Q: What is the target?

A: It is a YCII-related domain-containing protein from Rhodobacterales. The site combines a helical face bearing tryptophan and methionine with neighbouring strands and loops.

Q: Here is the target sequence: MTQFLVIYKAAASAAPEAPEDQQAAMAAWGAWMEKVGTHLADPGNPIGKSWTVTASGAAPGGNALPIMGYTILEADSIEAACQLVEGNPMLSDPLAEIEVAPIVPIEM

And here is the starting design, an 82-residue minibinder: SKEKKFSKKEREFALKLAIQMFFQQGFHKFRNPKHADLLIEGVLEIVMKYMGGKKGGKLYKELKKELEKAFDSEEFKDYLEQ

Folding the sequences together gives this model.
Amino acid sequence: MTQFLVIYKAAASAAPEAPEDQQAAMAAWGAWMEKVGTHLADPGNPIGKSWTVTASGAAPGGNALPIMGYTILEADSIEAACQLVEGNPMLSDPLAEIEVAPIVPIEM
Amino acid sequence: SKEKKFSKKEREFALKLAIQMFFQQGFHKFRNPKHADLLIEGVLEIVMKYMGGKKGGKLYKELKKELEKAFDSEEFKDYLEQ
């Protein structure tokens, strides 16, 4: 199986605010864990506010959507990894994006 | 009545999972302790189900302490501002 870096992108203000919406989000997280749990190689970490460094220096802020966290999934293909991600509760926010890329193992 | 024992690797996985879910759920700007308790309990319920742990067990209590610390942390406040 191949490992995939999964990058969660959203503004923090997109998180549910009402208690009933939080309960629905928690139920959706439970369902997603049942779907993906055995494929979750690393739950990852939350990611704080990023900075961009260029030849001209460093400034706070990343690209268009902030990176909020990452995970590492195991799957047999990029298509399978994407199918596992499609049920993630973050995607209830229409502005959220999840980037999925294969990790290229380098052995010496 | 003995609870399942968890290895170091299992405890580290559970902690990362709980922390990730806690942060990804976001936390309301209200800083309402009642909402924090509900969020923490919801996260722990999912993690315990996944890990095969018990509410009130050693893993549960360990993760609860870490989530309560995360709720009060400057890192969580900074996370919510992005």

How do they meet?

A: The binder's first helix runs from target Pro43 and Pro46 to Trp29 and Met90. Its second helix covers target Met26 and Met33, and its far end reaches target Met68. Every structure and binding effect discussed here is computed, not measured. Each variant is compared with the parent, the best design so far.

Q: Binder Gln24, in the first helix, touches target Tyr8, Trp29 and Met90. What does Q24K do?

A: Predicted binding is greatly reduced. Lysine has the same neighbours, so the likely cost is placing a charge among largely nonpolar side chains.

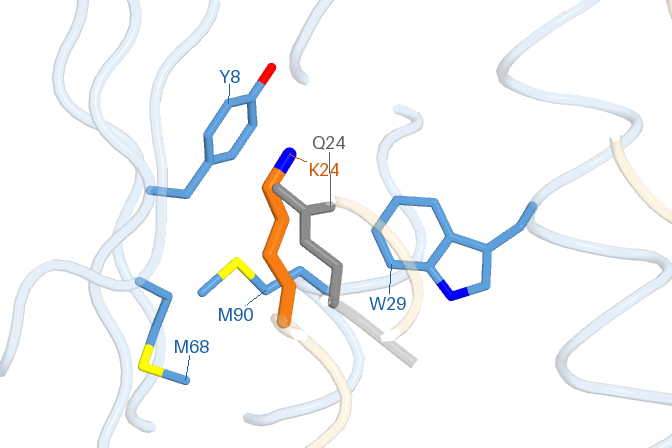
Q24K beside target Tyr8, Trp29 and Met90, with the old side chain gray, the new one orange and target residues blue. Dashes in these pictures mark polar contacts in a single prediction; the discussion ignores those that don't recur across predictions.

Q: On the same helix, Leu17 rests against target Met33 and Pro43. What about L17M?

A: It ranks far worse. The variant cannot be placed reliably on the target, so contacts offer no explanation.

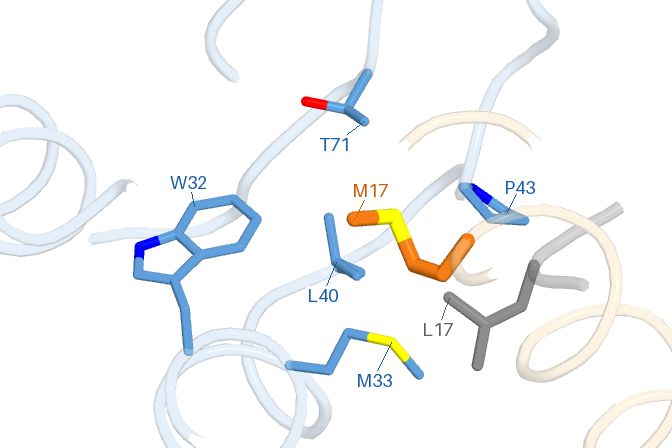
L17M near target Met33, Leu40 and Pro43.

Q: Gly42, in the binder's second helix, just grazes target Met26. How does G42F fare?

A: The predicted effect is strongly negative. There may be no room for a ring, but the modelled arrangement is too uncertain to tell.

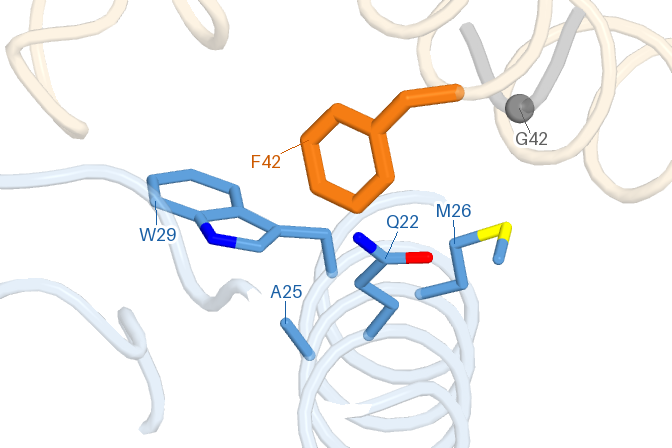
G42F near target Gln22, Met26 and Trp29.

Q: What if Q24A, facing target Tyr8, Trp29 and Met90, comes with V43L, at a second-helix valine touching target Met26?

A: Predicted binding is essentially unchanged, and the parent stays. Binder Ala24 keeps target Trp29 and Met90 but loses Tyr8, while binder Leu43 still meets target Met26. Glutamine's amide may contribute little, though the mutations could offset each other.

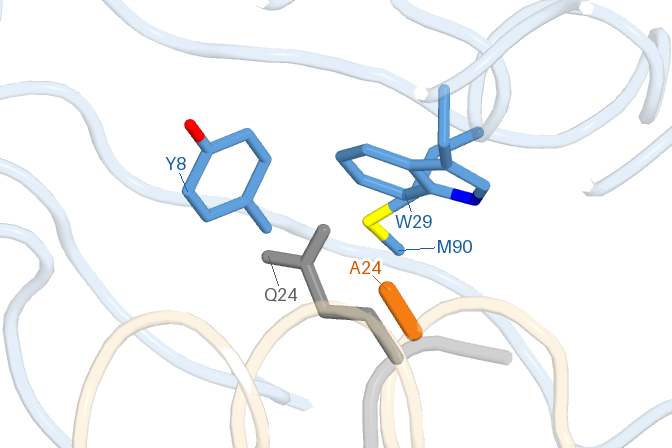
Q24A with target Tyr8, Trp29 and Met90.

Q: And Q24L alone, replacing that same glutamine?

A: Predicted binding is improved, and this becomes the parent. Leucine retains glutamine's partners and adds target Met68. A nonpolar side chain probably suits this aromatic, methionine-rich patch, and leucine reaches more of it than alanine.

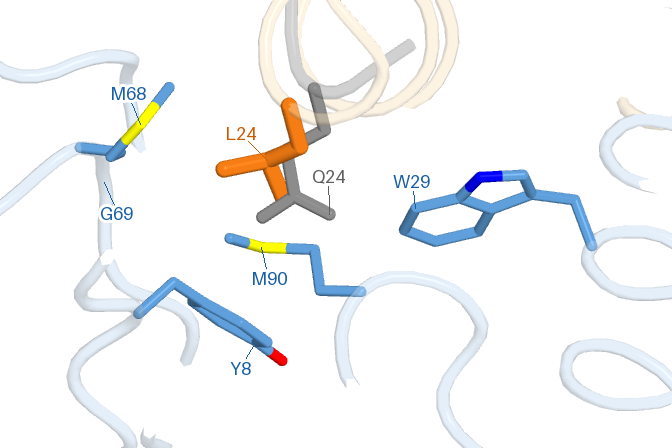
Q24L with target Tyr8, Trp29, Met68 and Met90.

Q: Next door, binder Phe23 lies against target Pro46. What happens with F23R?

A: It ranks about level and is not kept. Arginine still meets target Pro46, adds Met68 and hydrogen-bonds to the Ile47 backbone. Binder Gln20 loses packing against target Asn45 and Pro46, perhaps cancelling the gain.

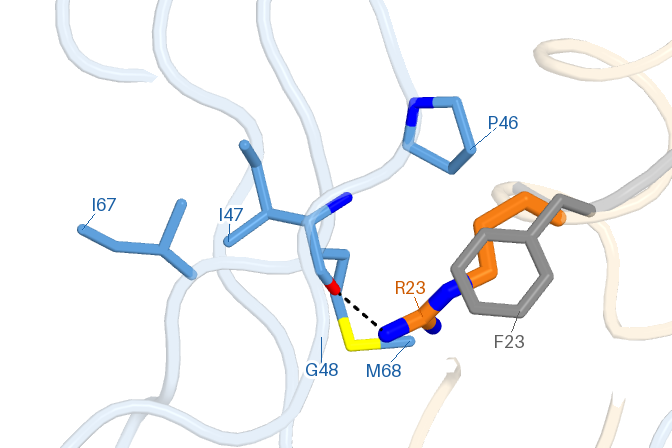
F23R beside target Pro46, Ile47 and Met68.

Q: Glu12, in the binder's first helix, has no lasting target contact. Does E12R matter?

A: Predicted affinity is about the same, so the parent stands. Arginine also finds no steady partner, which may be why reversing the charge is tolerated.

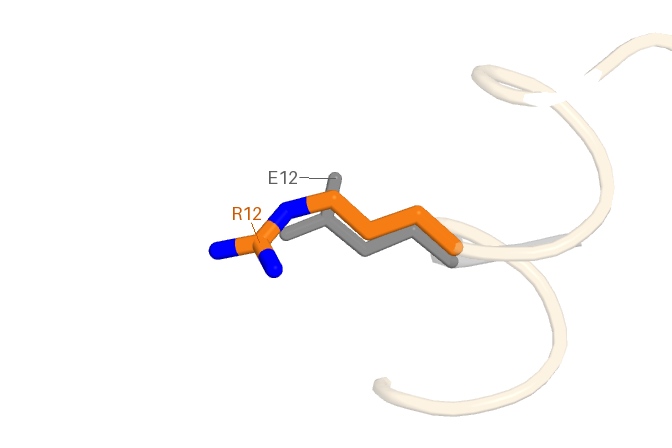
E12R, with no target residue close enough to draw.

Q: Binder Phe27, in the first helix, touches target Pro16 and Met26, while Phe71, in the binder's third helix, has no steady target partner. What about F27K with F71R?

A: The pair ranks better and becomes the parent. The binder shifts, and its Lys27 meets target Ala10, Met68 and Met90 and forms a salt bridge with Asp93. Binder Arg71 stays off the interface, while binder Tyr79 gains contacts with target Pro46, Ile47 and Met68. The new seating may explain the gain, but neither mutation can be credited alone.

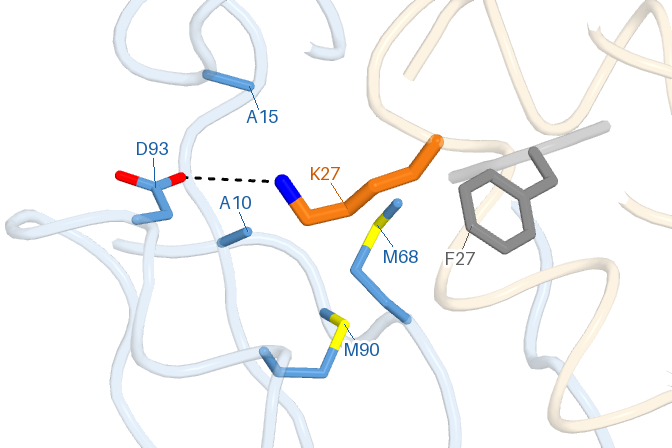
F27K near target Ala10, Met68, Met90 and Asp93, with the old binder laid onto the new pose.

Q: In this parent, first-helix Gln25 touches target Met26 and hydrogen-bonds to Trp29. What does Q25M do?

A: Predicted affinity is higher, and the mutation is carried forward. Methionine touches both residues without the hydrogen bond, and binder His28 now bonds to target Trp29 and the Pro89 backbone. Plausibly, methionine supplies nonpolar packing while histidine takes over the polar role.

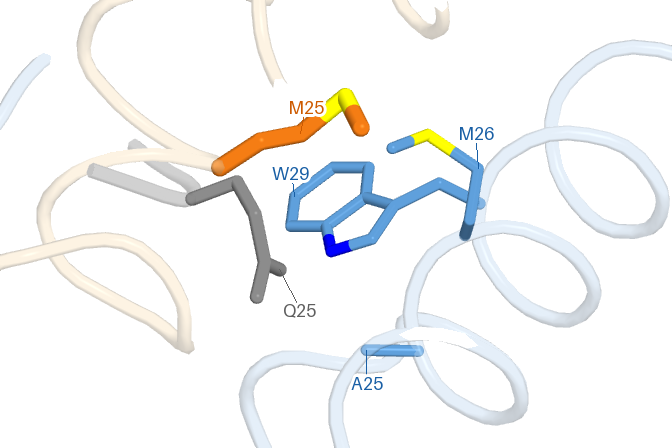
Q25M beside target Ala25, Met26 and Trp29.

Q: Leu38, in the binder's second helix, only brushes target Gln22 and Met26. And L38F?

A: The predicted effect is neutral, leaving the parent in place. The ring settles against target Met26, but binder Phe30 loses its backbone hydrogen bond to target Glu17, possibly an even trade.

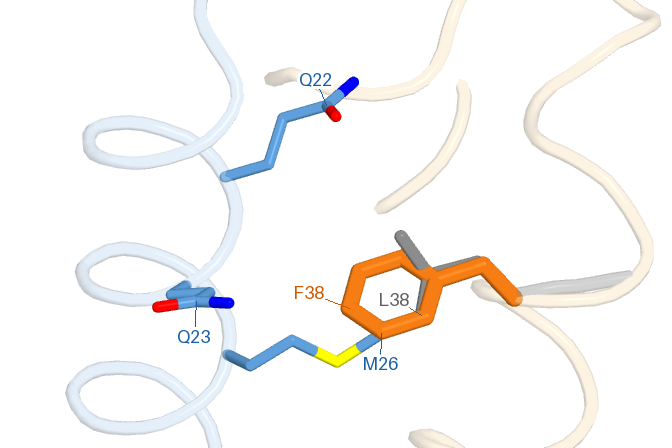
L38F near target Gln22, Gln23 and Met26.

Q: Binder Leu17 touches target Met33 and Pro43. Tyr50, in the binder's second helix, touches target Met33 and bonds to the Gly37 backbone. How do L17K and Y50F do together?

A: Predicted binding is reduced. Lysine keeps leucine's partners and adds target Leu40; phenylalanine adds target Thr38 but loses the hydrogen bond. Either a charge in nonpolar surroundings or the missing hydroxyl could be responsible.

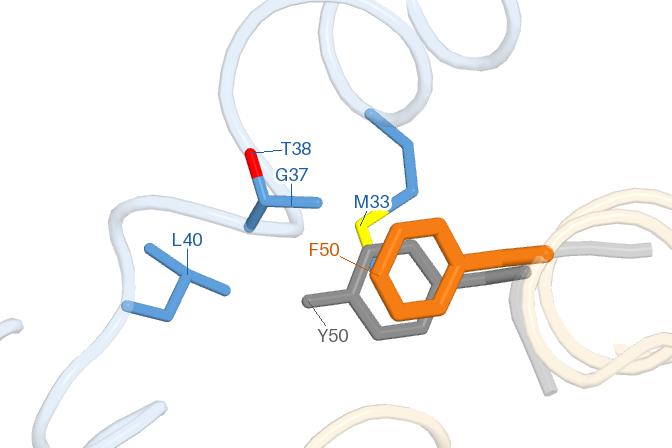
Y50F with target Met33, Gly37 and Thr38.

Q: Phe30, in a binder loop, touches target Gln22 and Met26 besides bonding to Glu17. Tyr79, in the binder's fourth helix, meets target Pro46 and Ile47 and bonds to the Met68 backbone. What about F30H with Y79I?

A: That variant ranks far worse. Histidine has no lasting target contact, isoleucine reaches only target Gly48, and binder His28 loses its bonds to target Trp29 and Pro89. Two separate regions seem to loosen, and their shares of the loss are unknown.

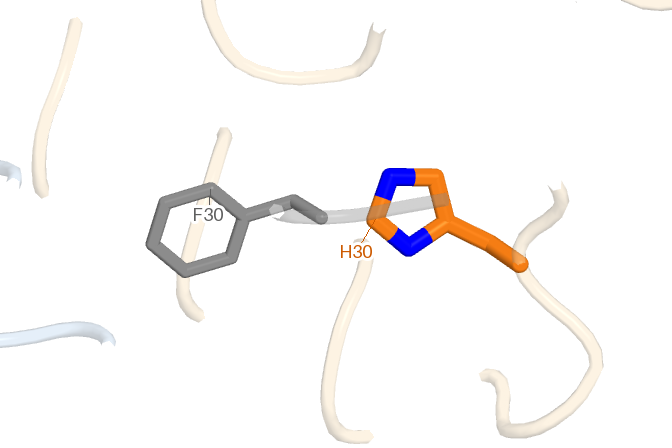
F30H, with the old binder laid onto the new pose and no target residue close enough to draw.

Q: Binder Lys27 now rests against just target Met68. What does K27R give?

A: Predicted binding is about unchanged, so lysine stays. Arginine keeps that contact and bonds to the backbone of target Ala11. Either long, positive side chain seems to serve.

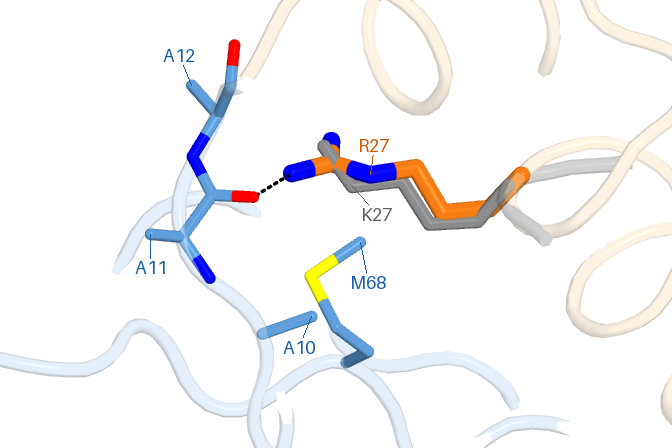
K27R near target Ala11 and Met68.

Q: And Y50Q, replacing the tyrosine that meets target Met33 and Gly37?

A: It ranks alongside the parent without replacing it. Glutamine preserves both contacts and the bond to the target's Gly37 backbone, suggesting that the ring is dispensable.

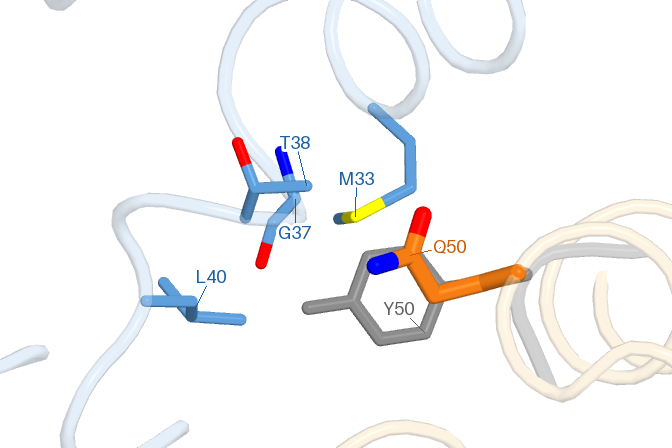
Y50Q beside target Met33 and Gly37.

Q: Binder Leu17 sits against target Met33 and Pro43, and binder Met25 against target Met26 and Trp29. What follows from L17F with M25E?

A: Predicted affinity is much lower. Both keep their partners, phenylalanine adds target Leu40, and glutamate bonds to target Trp29, but binder His28 loses its bonds to target Trp29 and Pro89. Crowding by the ring or partial burial of the charge may be the cost.

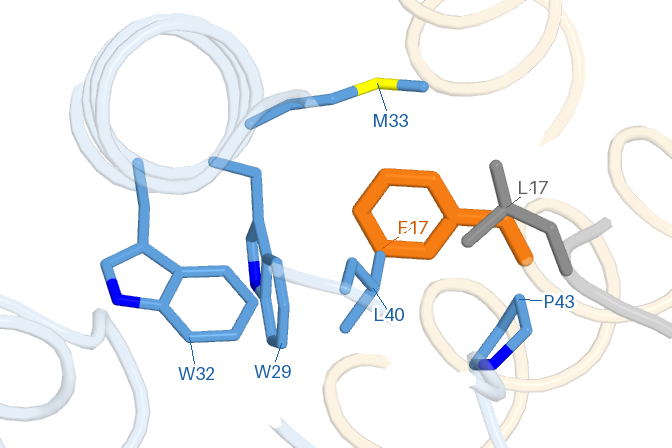
L17F among target Trp29, Met33, Leu40 and Pro43.

Q: Glu81, in the binder's fourth helix, makes no stable target contact. What about E81D?

A: The ranking hardly moves, and the parent is retained. Aspartate keeps the charge and likewise stays off the target, probably leaving the interface as it is.

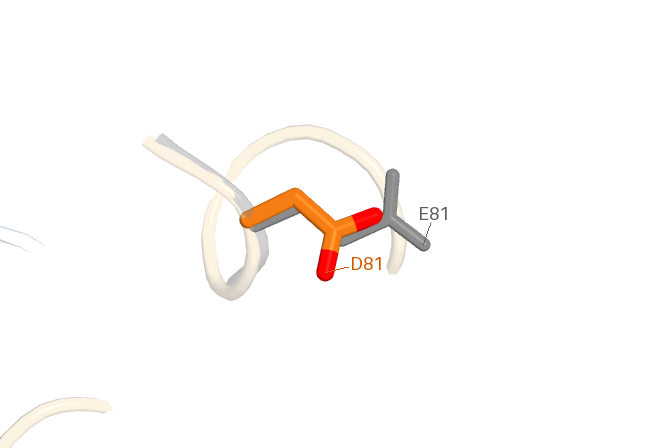
E81D, with no target residue near enough to show.

Q: How about M25R with F30L, changing the methionine against target Met26 and Trp29 and the phenylalanine at target Glu17, Gln22 and Met26?

A: The predicted effect is negative and large. Arginine only skims the target helix, leucine makes no steady contact, and binder His28 again loses those bonds. Lost packing around target Met26 is a likely cause, though the mutations cannot be separated here.

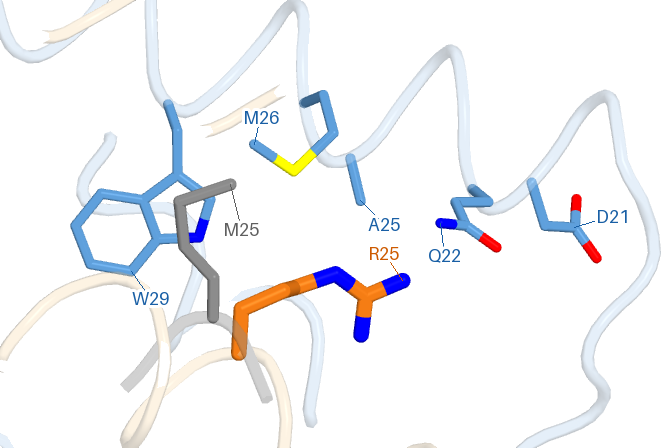
M25R near target Asp21, Gln22, Met26 and Trp29.

Q: Lys49, in the binder's second helix, forms a salt bridge with target Glu34. What does K49I do?

A: Predicted affinity holds about steady, and the mutation is not kept. Isoleucine has no lasting target contact, so the bridge may be worth little, as is common where water competes for the charges.

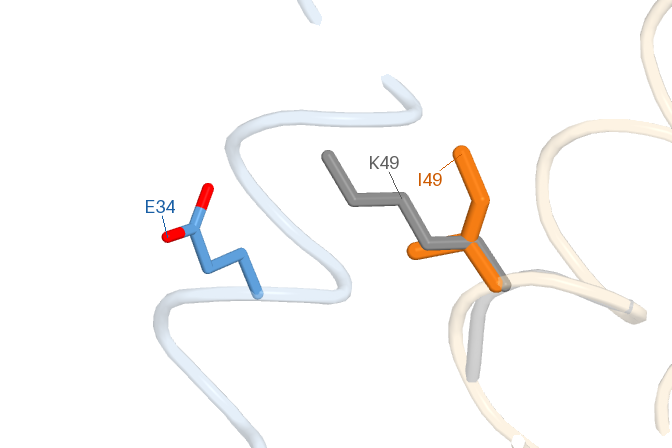
K49I with target Glu34.

Q: And F30I alone, at the loop residue that meets target Glu17, Gln22 and Met26?

A: It ranks worse. Isoleucine merely grazes target Gln22, and binder His28 loses its bonds to target Trp29 and Pro89. Histidine and leucine also lose contact here, so phenylalanine's large, flat, nonpolar ring may hold this stretch in place.

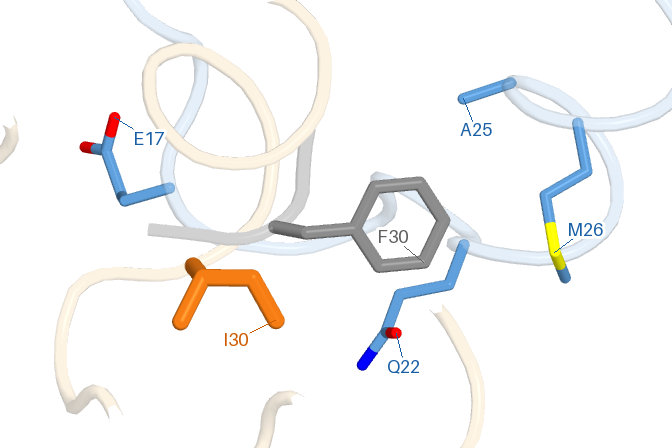
F30I near target Glu17, Gln22 and Met26.

Q: Which design ranks best overall?

A: The one carrying Q24L, Q25M, F27K and F71R. It ranks far better than the start, and its interface is predicted with confidence. Its sequence is: SKEKKFSKKEREFALKLAIQMFFLMGKHKFRNPKHADLLIEGVLEIVMKYMGGKKGGKLYKELKKELEKARDSEEFKDYLEQ

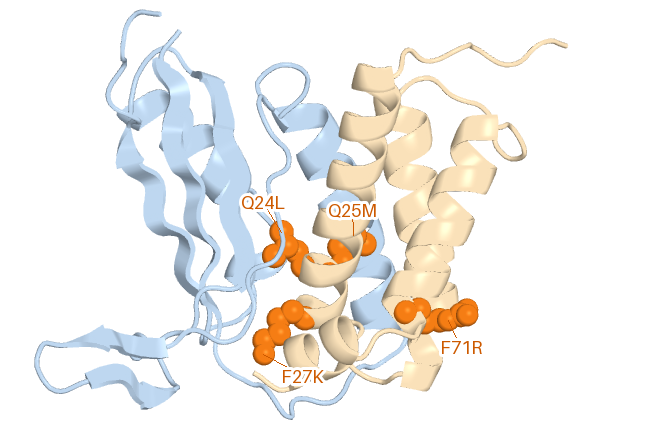
The final complex, with the target pale blue, the binder pale orange and side chains that differ from the start as orange spheres.

Q: What does this target want from a binder?

A: The predictions favor a nonpolar face on the binder's first helix: Leu24 against target Tyr8, Trp29, Met68 and Met90, binder Met25 against target Met26 and Trp29, and binder Leu17 against target Met33 and Pro43. They also favor Phe30 in the following binder loop and, on evidence from paired mutations, binder Tyr79 and Lys27, with arginine an equal substitute for that lysine.

Around this core, binder Gln20, His28 and Tyr50 make modelled hydrogen bonds to the target backbone, and glutamine can stand in for that tyrosine. Binder positions 12, 23, 38, 49 and 81 tolerate the mutations tried, without predicted gain.

The predictions argue against lysine at binder position 24, a bulky ring at 42, and replacing Leu17 or Phe30. Charges at binder positions 17 and 25 also look unfavorable, though they appear only alongside other mutations.